Client: The target is tubulin-specific chaperone A from Schizosaccharomyces pombe: MSNTVRSLVIKTNVVKRIIKDVELAHIDINEAEKRVQSKIDNGEDSAEIEHQKFVLKKHLEALPDALVRLRNATNDLESISSDSAYEGTPELEQANEYLEKAKEVIEKEQTNFPTNGYH

The starting binder is a nanobody, numbered sequentially along its chain: QVQLQESGGGLVQAGGSLRLSCTTSGFLGGMKAMSWFRQAPGEEREFVGAITIKVGVAYYADSVKGRFTISRDNAKNTFYLQMNSLKTEDTAVYYCAASRSYVPMEYAVDYWGQGTQVTVSS

Backbone model:
Amino acid sequence: MSNTVRSLVIKTNVVKRIIKDVELAHIDINEAEKRVQSKIDNGEDSAEIEHQKFVLKKHLEALPDALVRLRNATNDLESISSDSAYEGTPELEQANEYLEKAKEVIEKEQTNFPTNGYH
Amino acid sequence: QVQLQESGGGLVQAGGSLRLSCTTSGFLGGMKAMSWFRQAPGEEREFVGAITIKVGVAYYADSVKGRFTISRDNAKNTFYLQMNSLKTEDTAVYYCAASRSYVPMEYAVDYWGQGTQVTVSS
């Protein structure tokens, strides 16, 4: 594998991992919010409700960081993937697939990932 | 239709504190978060922090974490941004926002306030 193709694969995998982090953050937020609301509705102990609010807070805080990391990784991958030396390679095809997925996550998150299941 | 009005901006020395208010009018049904953004001259608007409408949990950008606190009053018509340990890089126009999403990005905002200037001098 040439040094150039290896860099493309590495940067594609970084984007892929961060897309997963964003997906998990949304799932975790939705589940934690439901848990907080359920415990409030059931009249559970205030210390338990505050603990679950702290859990929700931690999941919410992961989302801004993950989105900044995704934008940076996507720009990095896009920058190196423009080289015509990659044309026709399966590595470029995979990079383009994840560039498209990442741009959708960054720009149109509601169309590709659950937004608390309100649809 | 939601309308948002910020207040409380001004000039403050570095290390000082300032409290911004956002008064809401209209129905917030369907909104998930009330948020604060800021924009320095020549820069894009950046997320500062938000509070979830349903259960009242606040979350923040790393650059302000530990210094800024978001809260709301008991009537739930006013949201606050308490800014402590202010730095000159906090100088910006601060915007209140409401969104149907937790996504901390400008494009995800459904309603904006008009903004209030915060200037931090050394």

Consultant: None of these binders has been made or tested, so every structure and binding outcome is a prediction.

Client: What is V55D+V103L+Y107G predicted to do to binding?

Consultant: It slightly strengthens predicted binding and becomes the working design. In the binder's CDR3, Leu103 rests against target His26, which valine only grazed, while Gly107 gives up tyrosine's contacts with target Ile106 and Glu107. In CDR2, Asp55 loses valine's packing against target Val36. Leucine's longer reach may offset these losses, but no substitution can be credited alone.

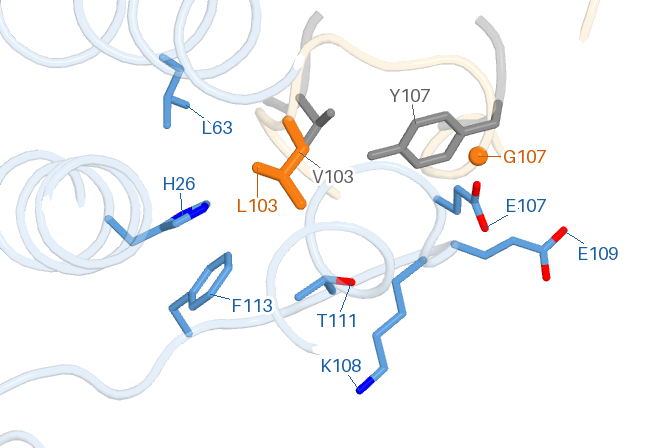
Y107G and V103L near target His26, Leu63 and Glu107, with old side chains gray, new ones orange and target residues blue. In every panel, a dashed line is a polar contact in that particular model; a bond that most other predictions lack is treated as absent in the text.

Client: Would you expect A58W+P104T+G107R to loosen the binder's hold?

Consultant: Yes, severely, and no reliable pose is predicted. Binder Pro104 had been seated against target Leu63, Pro64 and Leu67, a nonpolar patch that may suit threonine poorly. The added bulk at binder positions 58 and 107 could also be responsible.

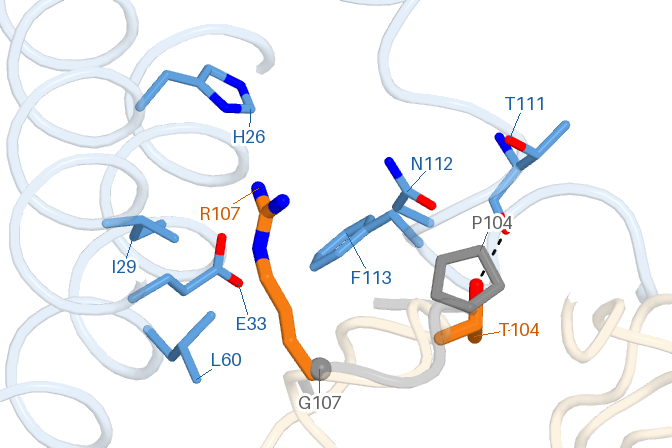
P104T and G107R, with the old binder superimposed on the new pose, near target His26, Glu33, Leu60 and Phe113.

Client: What is the expected outcome of M31S+A58T relative to the working design?

Consultant: Binding is likely impaired. Binder residue 31 has no lasting target contact in either form, and Thr58 keeps alanine's backbone hydrogen bond to target Lys57. The binder shifts, gaining contacts with target Leu63, Phe113 and Pro114, while its Val57 leaves target Leu60 and its Met105 leaves target Ile106. The local contacts don't explain that shift.

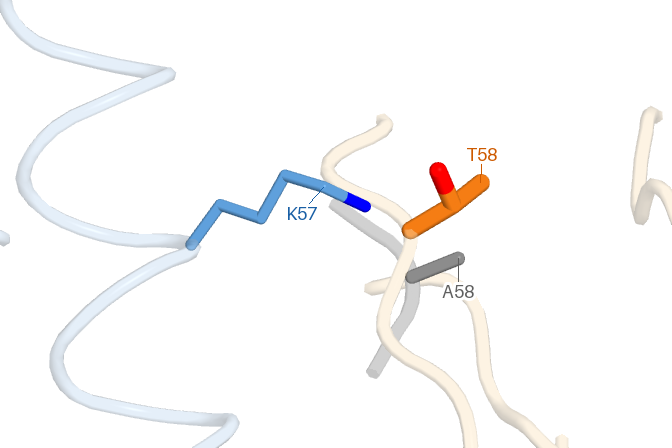
A58T beside target Lys57.

Client: Does A58T+Y102V give better predicted affinity than the working design?

Consultant: Yes, predicted affinity is better, and this becomes the working design. Binder Val102 still lies against target Glu33 and Leu60, though tyrosine's hydrogen bond to Glu33 and contact with target Ile29 disappear. Binder Thr58 retains the backbone bond. The pose moves and sheds some packing, but binder Lys32 gains a salt bridge to target Glu33, and binder Glu44 a hydrogen bond to target Gln110. The smaller valine may give the lysine access to Glu33.

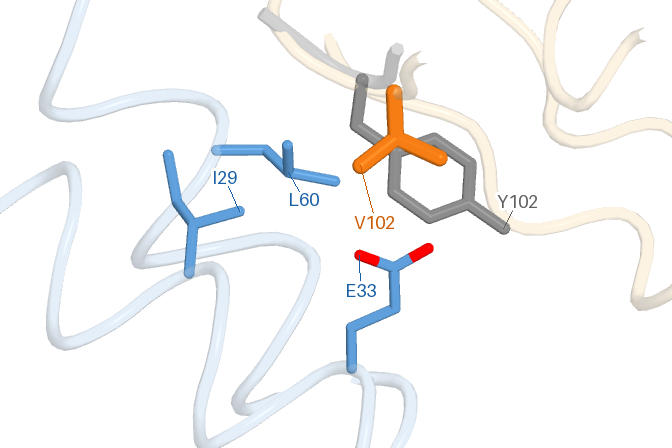
Y102V, with the old binder superimposed on the new pose, beside target Ile29, Glu33 and Leu60.

Client: Would switching to the G107Y variant improve our hit?

Consultant: No, it's predicted to be a lateral change, so glycine stays. Binder Gly107 makes a backbone-to-backbone hydrogen bond with target Glu109. Tyrosine also bonds to Glu109 and lies against both it and target Phe113. The ring evidently fits, but its extra contacts bring no clear modelled benefit.

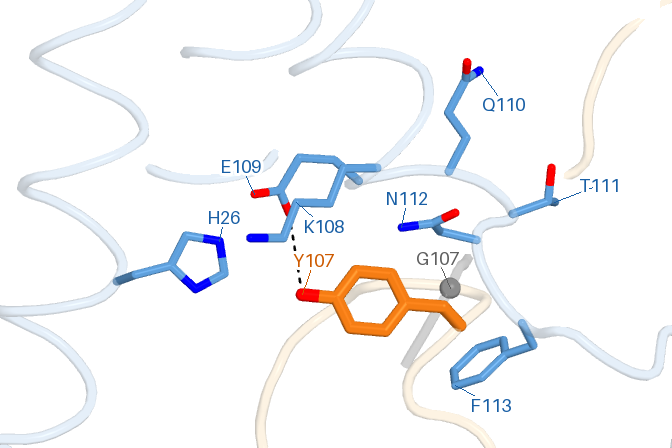
G107Y near target Glu109, Gln110 and Phe113.

Client: What does D55V do to predicted binding?

Consultant: Nothing notable; predicted binding holds steady, and aspartate stays. Binder Asp55 touches target Lys53 and makes a backbone hydrogen bond to it, whereas valine only skims target Ile40 and Lys53. Binder Lys54 also loses its bond to target Gln37. New CDR3 contacts with target Gln110 and Phe113 may compensate.

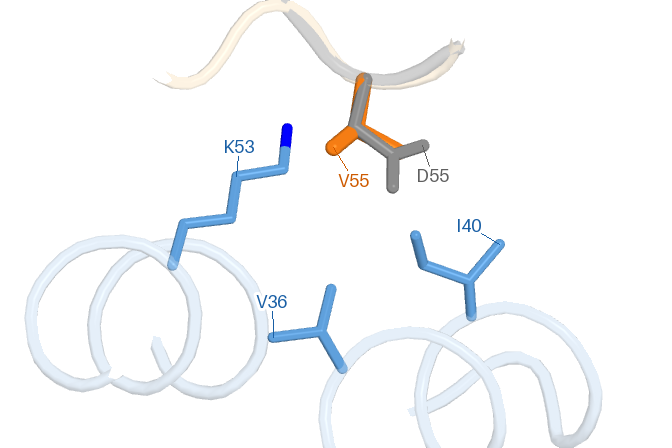
D55V near target Val36, Ile40 and Lys53.

Client: Would you expect M105K+V109L to loosen the hold?

Consultant: Yes, the predicted hold loosens greatly, with no credible placement for the binder. Its Met105 had rested against target His26 and Glu109, and its Val109 had a backbone hydrogen bond to target Asn112. Putting a charge into methionine's packing site could be costly, though this pair doesn't isolate that effect.

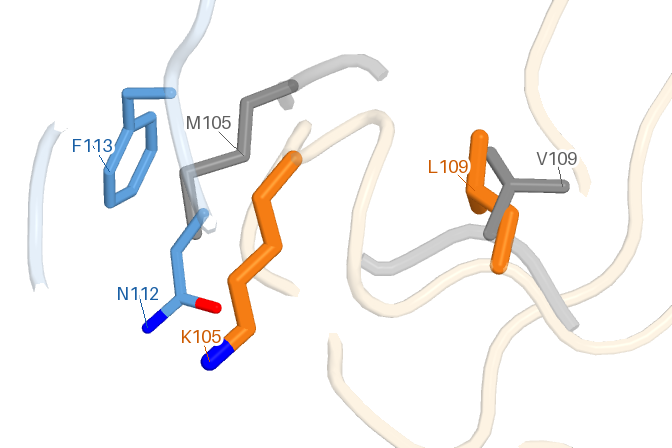
M105K and V109L, with the old binder superimposed on the new pose, near target Asn112 and Phe113.

Client: Give me the expected outcome of T58A against the working design.

Consultant: Likely comparable, so threonine remains. Either residue bonds to target Lys57 through the binder's backbone, which needs no particular side chain. This reversal suggests that Y102V supplied most of the gain from A58T+Y102V.

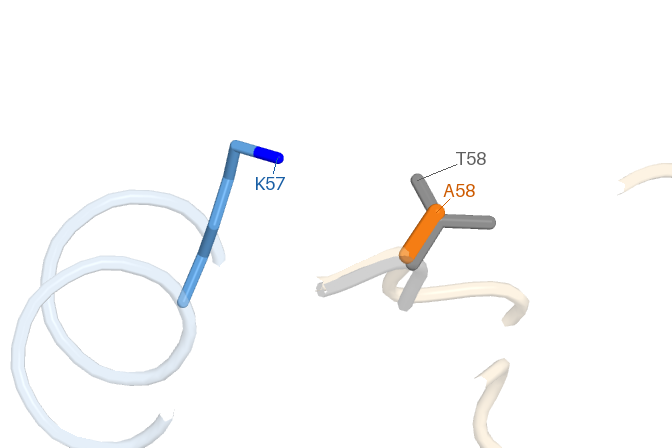
T58A beside target Lys57.

Client: Does V102Y+G107H give better modelled affinity?

Consultant: No, modelled affinity is far poorer, and the pose becomes uncertain. Binder Val102 had contacted target Glu33 and Leu60, and binder Gly107 had bonded to target Glu109. Adding both rings may crowd the loop, but earlier variants accommodate tyrosine at either position, so the cause is unresolved.

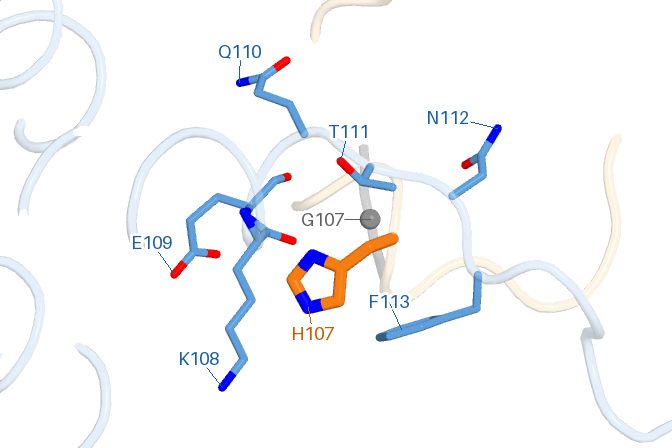
G107H near target Lys108, Glu109 and Gln110.

Client: Would replacing the working design with the G107E variant improve our hit?

Consultant: No, it's a large predicted setback. The backbone bond to target Glu109 disappears, and the glutamate only brushes that stretch of the target. Binder Met105 also loses contact with Glu109. Since tyrosine is tolerated here, negative charge beside a target glutamate is a likelier explanation than size alone.

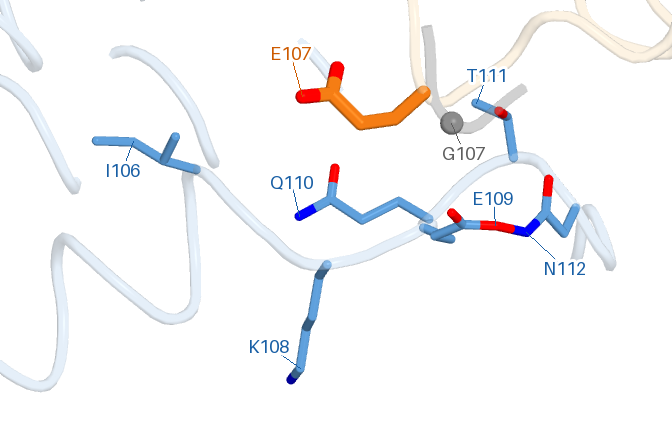
G107E near target Ile106, Lys108, Glu109 and Asn112.

Client: What is M105I expected to do to binding?

Consultant: It strengthens predicted binding and is carried into the working design. Binder Met105 lay against target His26 and Glu109; isoleucine keeps Glu109 and trades His26 for target Leu63. A branched, less flexible hydrocarbon probably fits that nonpolar surface better.

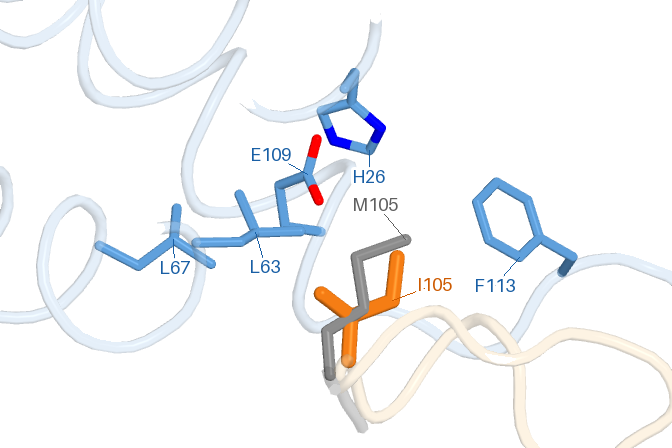
M105I among target His26, Leu63, Leu67 and Glu109.

Client: Would you expect P104I to loosen the hold?

Consultant: Yes, drastically, and the prediction settles on no dependable pose. Binder Pro104 had nestled against target Leu60, Leu63 and Pro64. Isoleucine is nonpolar too, so proline's compact ring or its restraint on the loop probably matters.

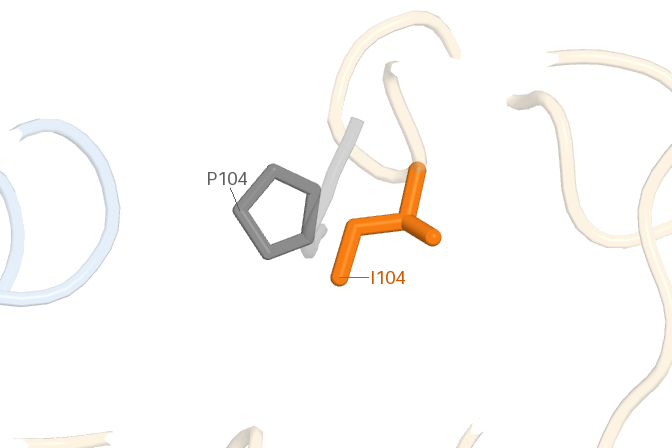
P104I, with the old binder superimposed on the new pose and no target residue close enough to draw.

Client: How is K54S+G107Y expected to compare with the working design?

Consultant: Binding is likely impaired. Binder Ser54 loses the hydrogen bond that lysine made to target Gln37. Binder Tyr107 keeps the backbone bond to target Glu109 and adds packing there and at target Thr111. G107Y alone was neutral in an earlier working design, so suspicion falls on the short serine, without proof.

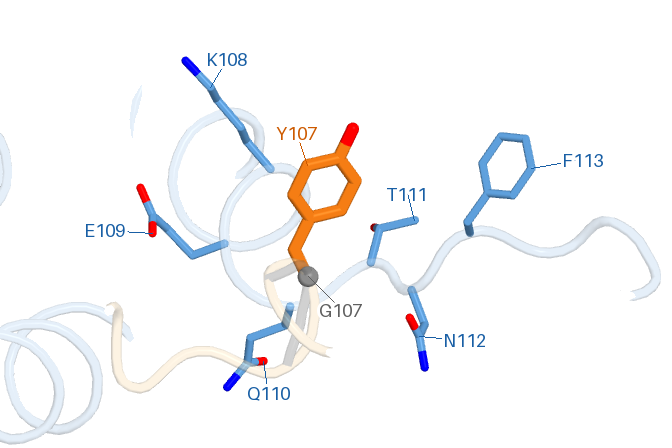
G107Y near target Glu109, Thr111 and Asn112.

Client: Does R100H give better predicted affinity?

Consultant: No, predicted affinity is about equal, and arginine stays. Binder Arg100 leans on target Tyr118, whereas histidine hydrogen bonds to target Asn112 and Thr115. Elsewhere, binder Val102 loses contact with target Glu33. The target's tail may be flexible enough that rearranging contacts along it gains little.

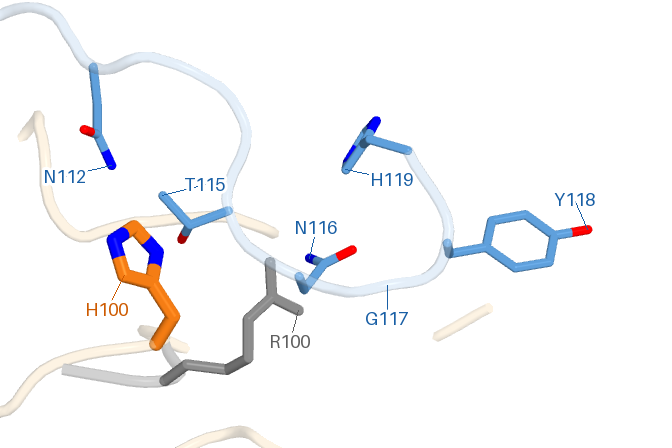
R100H near target Asn112, Thr115 and Tyr118.

Client: Would moving to K32Y+E106T+Y111H improve our hit?

Consultant: No, the prediction is a major setback. Binder Tyr32 only grazes target Glu33, where lysine had a salt bridge. Binder Thr106 replaces glutamate's packing against target Gln110 with a bond to its backbone, and binder residue 111 makes no persistent contact either way. Binder Lys54 also loses target Gln37. The missing salt bridge is a plausible cause, but it isn't isolated.

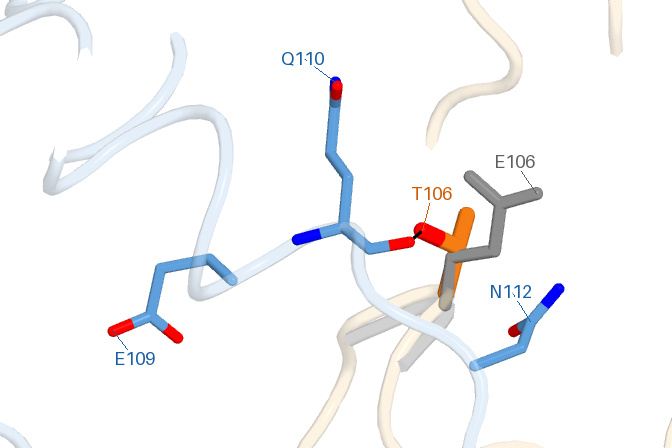
E106T near target Glu109, Gln110 and Asn112.

Client: What does E106R+G107I do to modelled binding?

Consultant: It weakens modelled binding sharply, leaving no trustworthy pose. Binder Glu106 had rested against target Gln110, with binder Gly107 bonded to the backbone of target Glu109. Either the charge reversal or the branched side chain might disrupt that close approach.

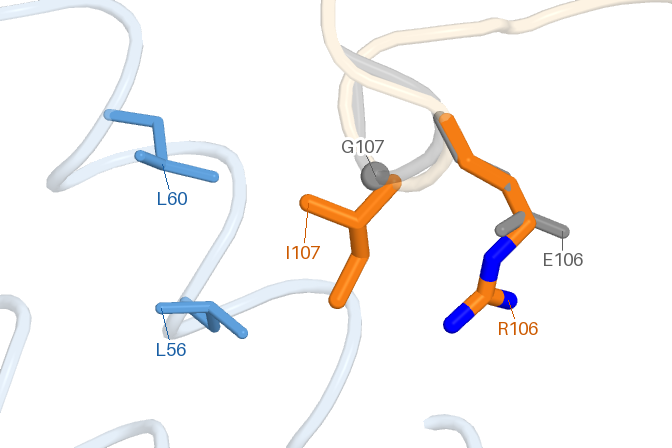
G107I and E106R, with the old binder superimposed on the new pose, near target Leu56 and Leu60.

Client: Would you expect P104G to loosen the hold?

Consultant: Yes, the predicted hold loosens. Where proline covered target Leu60, Leu63 and Pro64, glycine scarcely reaches Pro64. Binder Lys32 loses its salt bridge, and binder Leu103 leaves target His26. As with isoleucine, losing the ring probably costs both fit and loop shape.

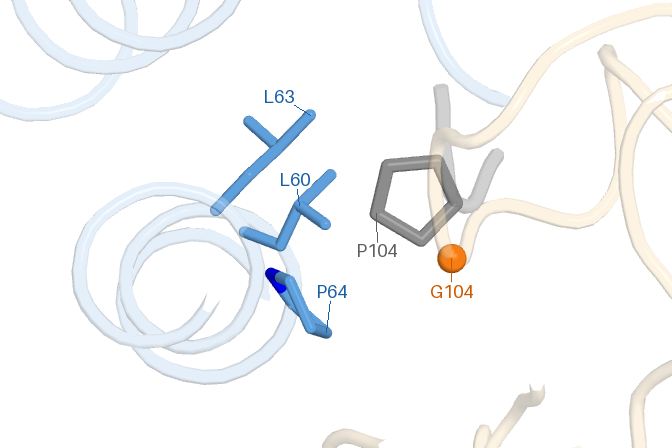
P104G beside target Leu60, Leu63 and Pro64.

Client: What outcome do you expect for I105R relative to the working design?

Consultant: Binding is likely much impaired. Arginine contacts target His26 and Glu109 but abandons target Leu63 and brings positive charge close to target Lys108. The binder also loses its salt bridge to target Glu33 and backbone bonds to target Lys57 and Glu61. Repulsion and poorer nonpolar packing could explain this, and would fit the earlier variant containing M105K.

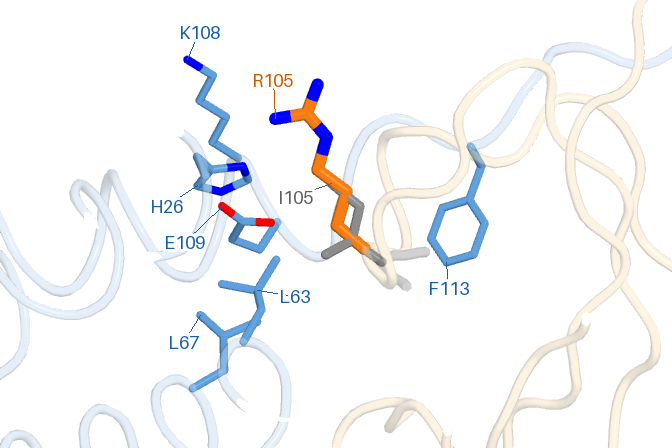
I105R near target His26, Leu63, Lys108 and Glu109.

Client: Does K32P give better predicted affinity?

Consultant: No, predicted affinity is far poorer, and no convincing complex emerges. Proline removes binder Lys32's salt bridge to target Glu33 and may also distort CDR1. Together with the variant containing K32Y, this suggests that the charge pair matters.

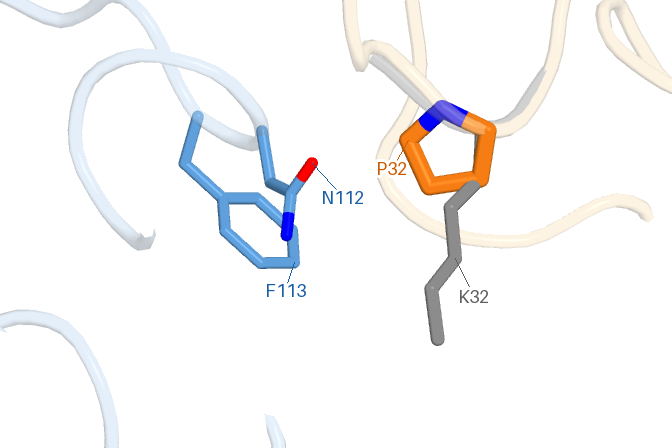
K32P, with the old binder superimposed on the new pose, near target Asn112 and Phe113.

Client: Which design comes out best overall?

Consultant: The working design carrying V55D+A58T+Y102V+V103L+M105I+Y107G. It is predicted to bind far better than the start, and its interface is modelled with confidence. Its sequence is: QVQLQESGGGLVQAGGSLRLSCTTSGFLGGMKAMSWFRQAPGEEREFVGAITIKDGVTYYADSVKGRFTISRDNAKNTFYLQMNSLKTEDTAVYYCAASRSVLPIEGAVDYWGQGTQVTVSS

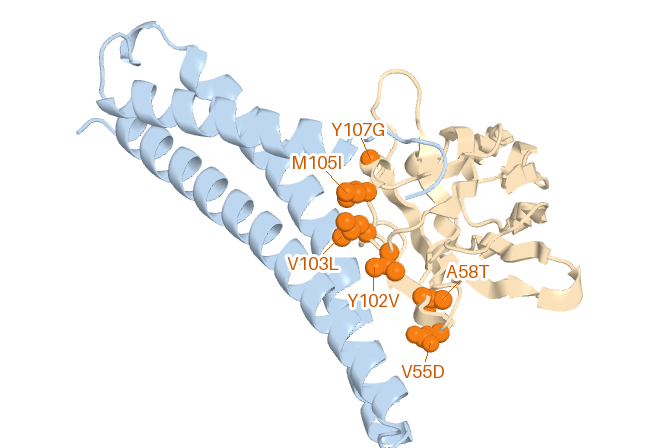
The final complex, with the target pale blue, the binder pale orange and side chains that differ from the start as orange spheres.

Client: What does this target want from a binder?

Consultant: The predictions favor a closely fitting, nonpolar CDR3 segment against the target's helices. That means a small Val102 against target Glu33 and Leu60, Leu103 against target His26 and Ile29, Pro104 against target Leu60, Leu63 and Pro64, and a branched Ile105 reaching target Leu63. The evidence is most direct for proline and isoleucine, since Leu103 only arrived alongside other substitutions.

Around that core, they favor long, charged side chains with polar partners: binder Lys32 with target Glu33 and, less certainly, binder Lys54 with target Gln37. Binder positions 58 and 107 supply backbone bonds to target Lys57 and Glu109, with alanine or threonine acceptable at 58 and glycine or tyrosine at 107. Binder Val57, Tyr59 and Lys65 also contact the helical surface, though no variant probes them. Binder position 55 tolerates valine, and 100 tolerates histidine.

The predictions argue against replacing binder Pro104 or Lys32, placing positive charge at binder position 105, or placing negative charge at 107. Arginine, histidine and isoleucine at 107 are suspect too, although each appears only in combination. Extra contacts with the target's tail do not reliably improve predicted binding, especially when contacts with its helices are lost in exchange.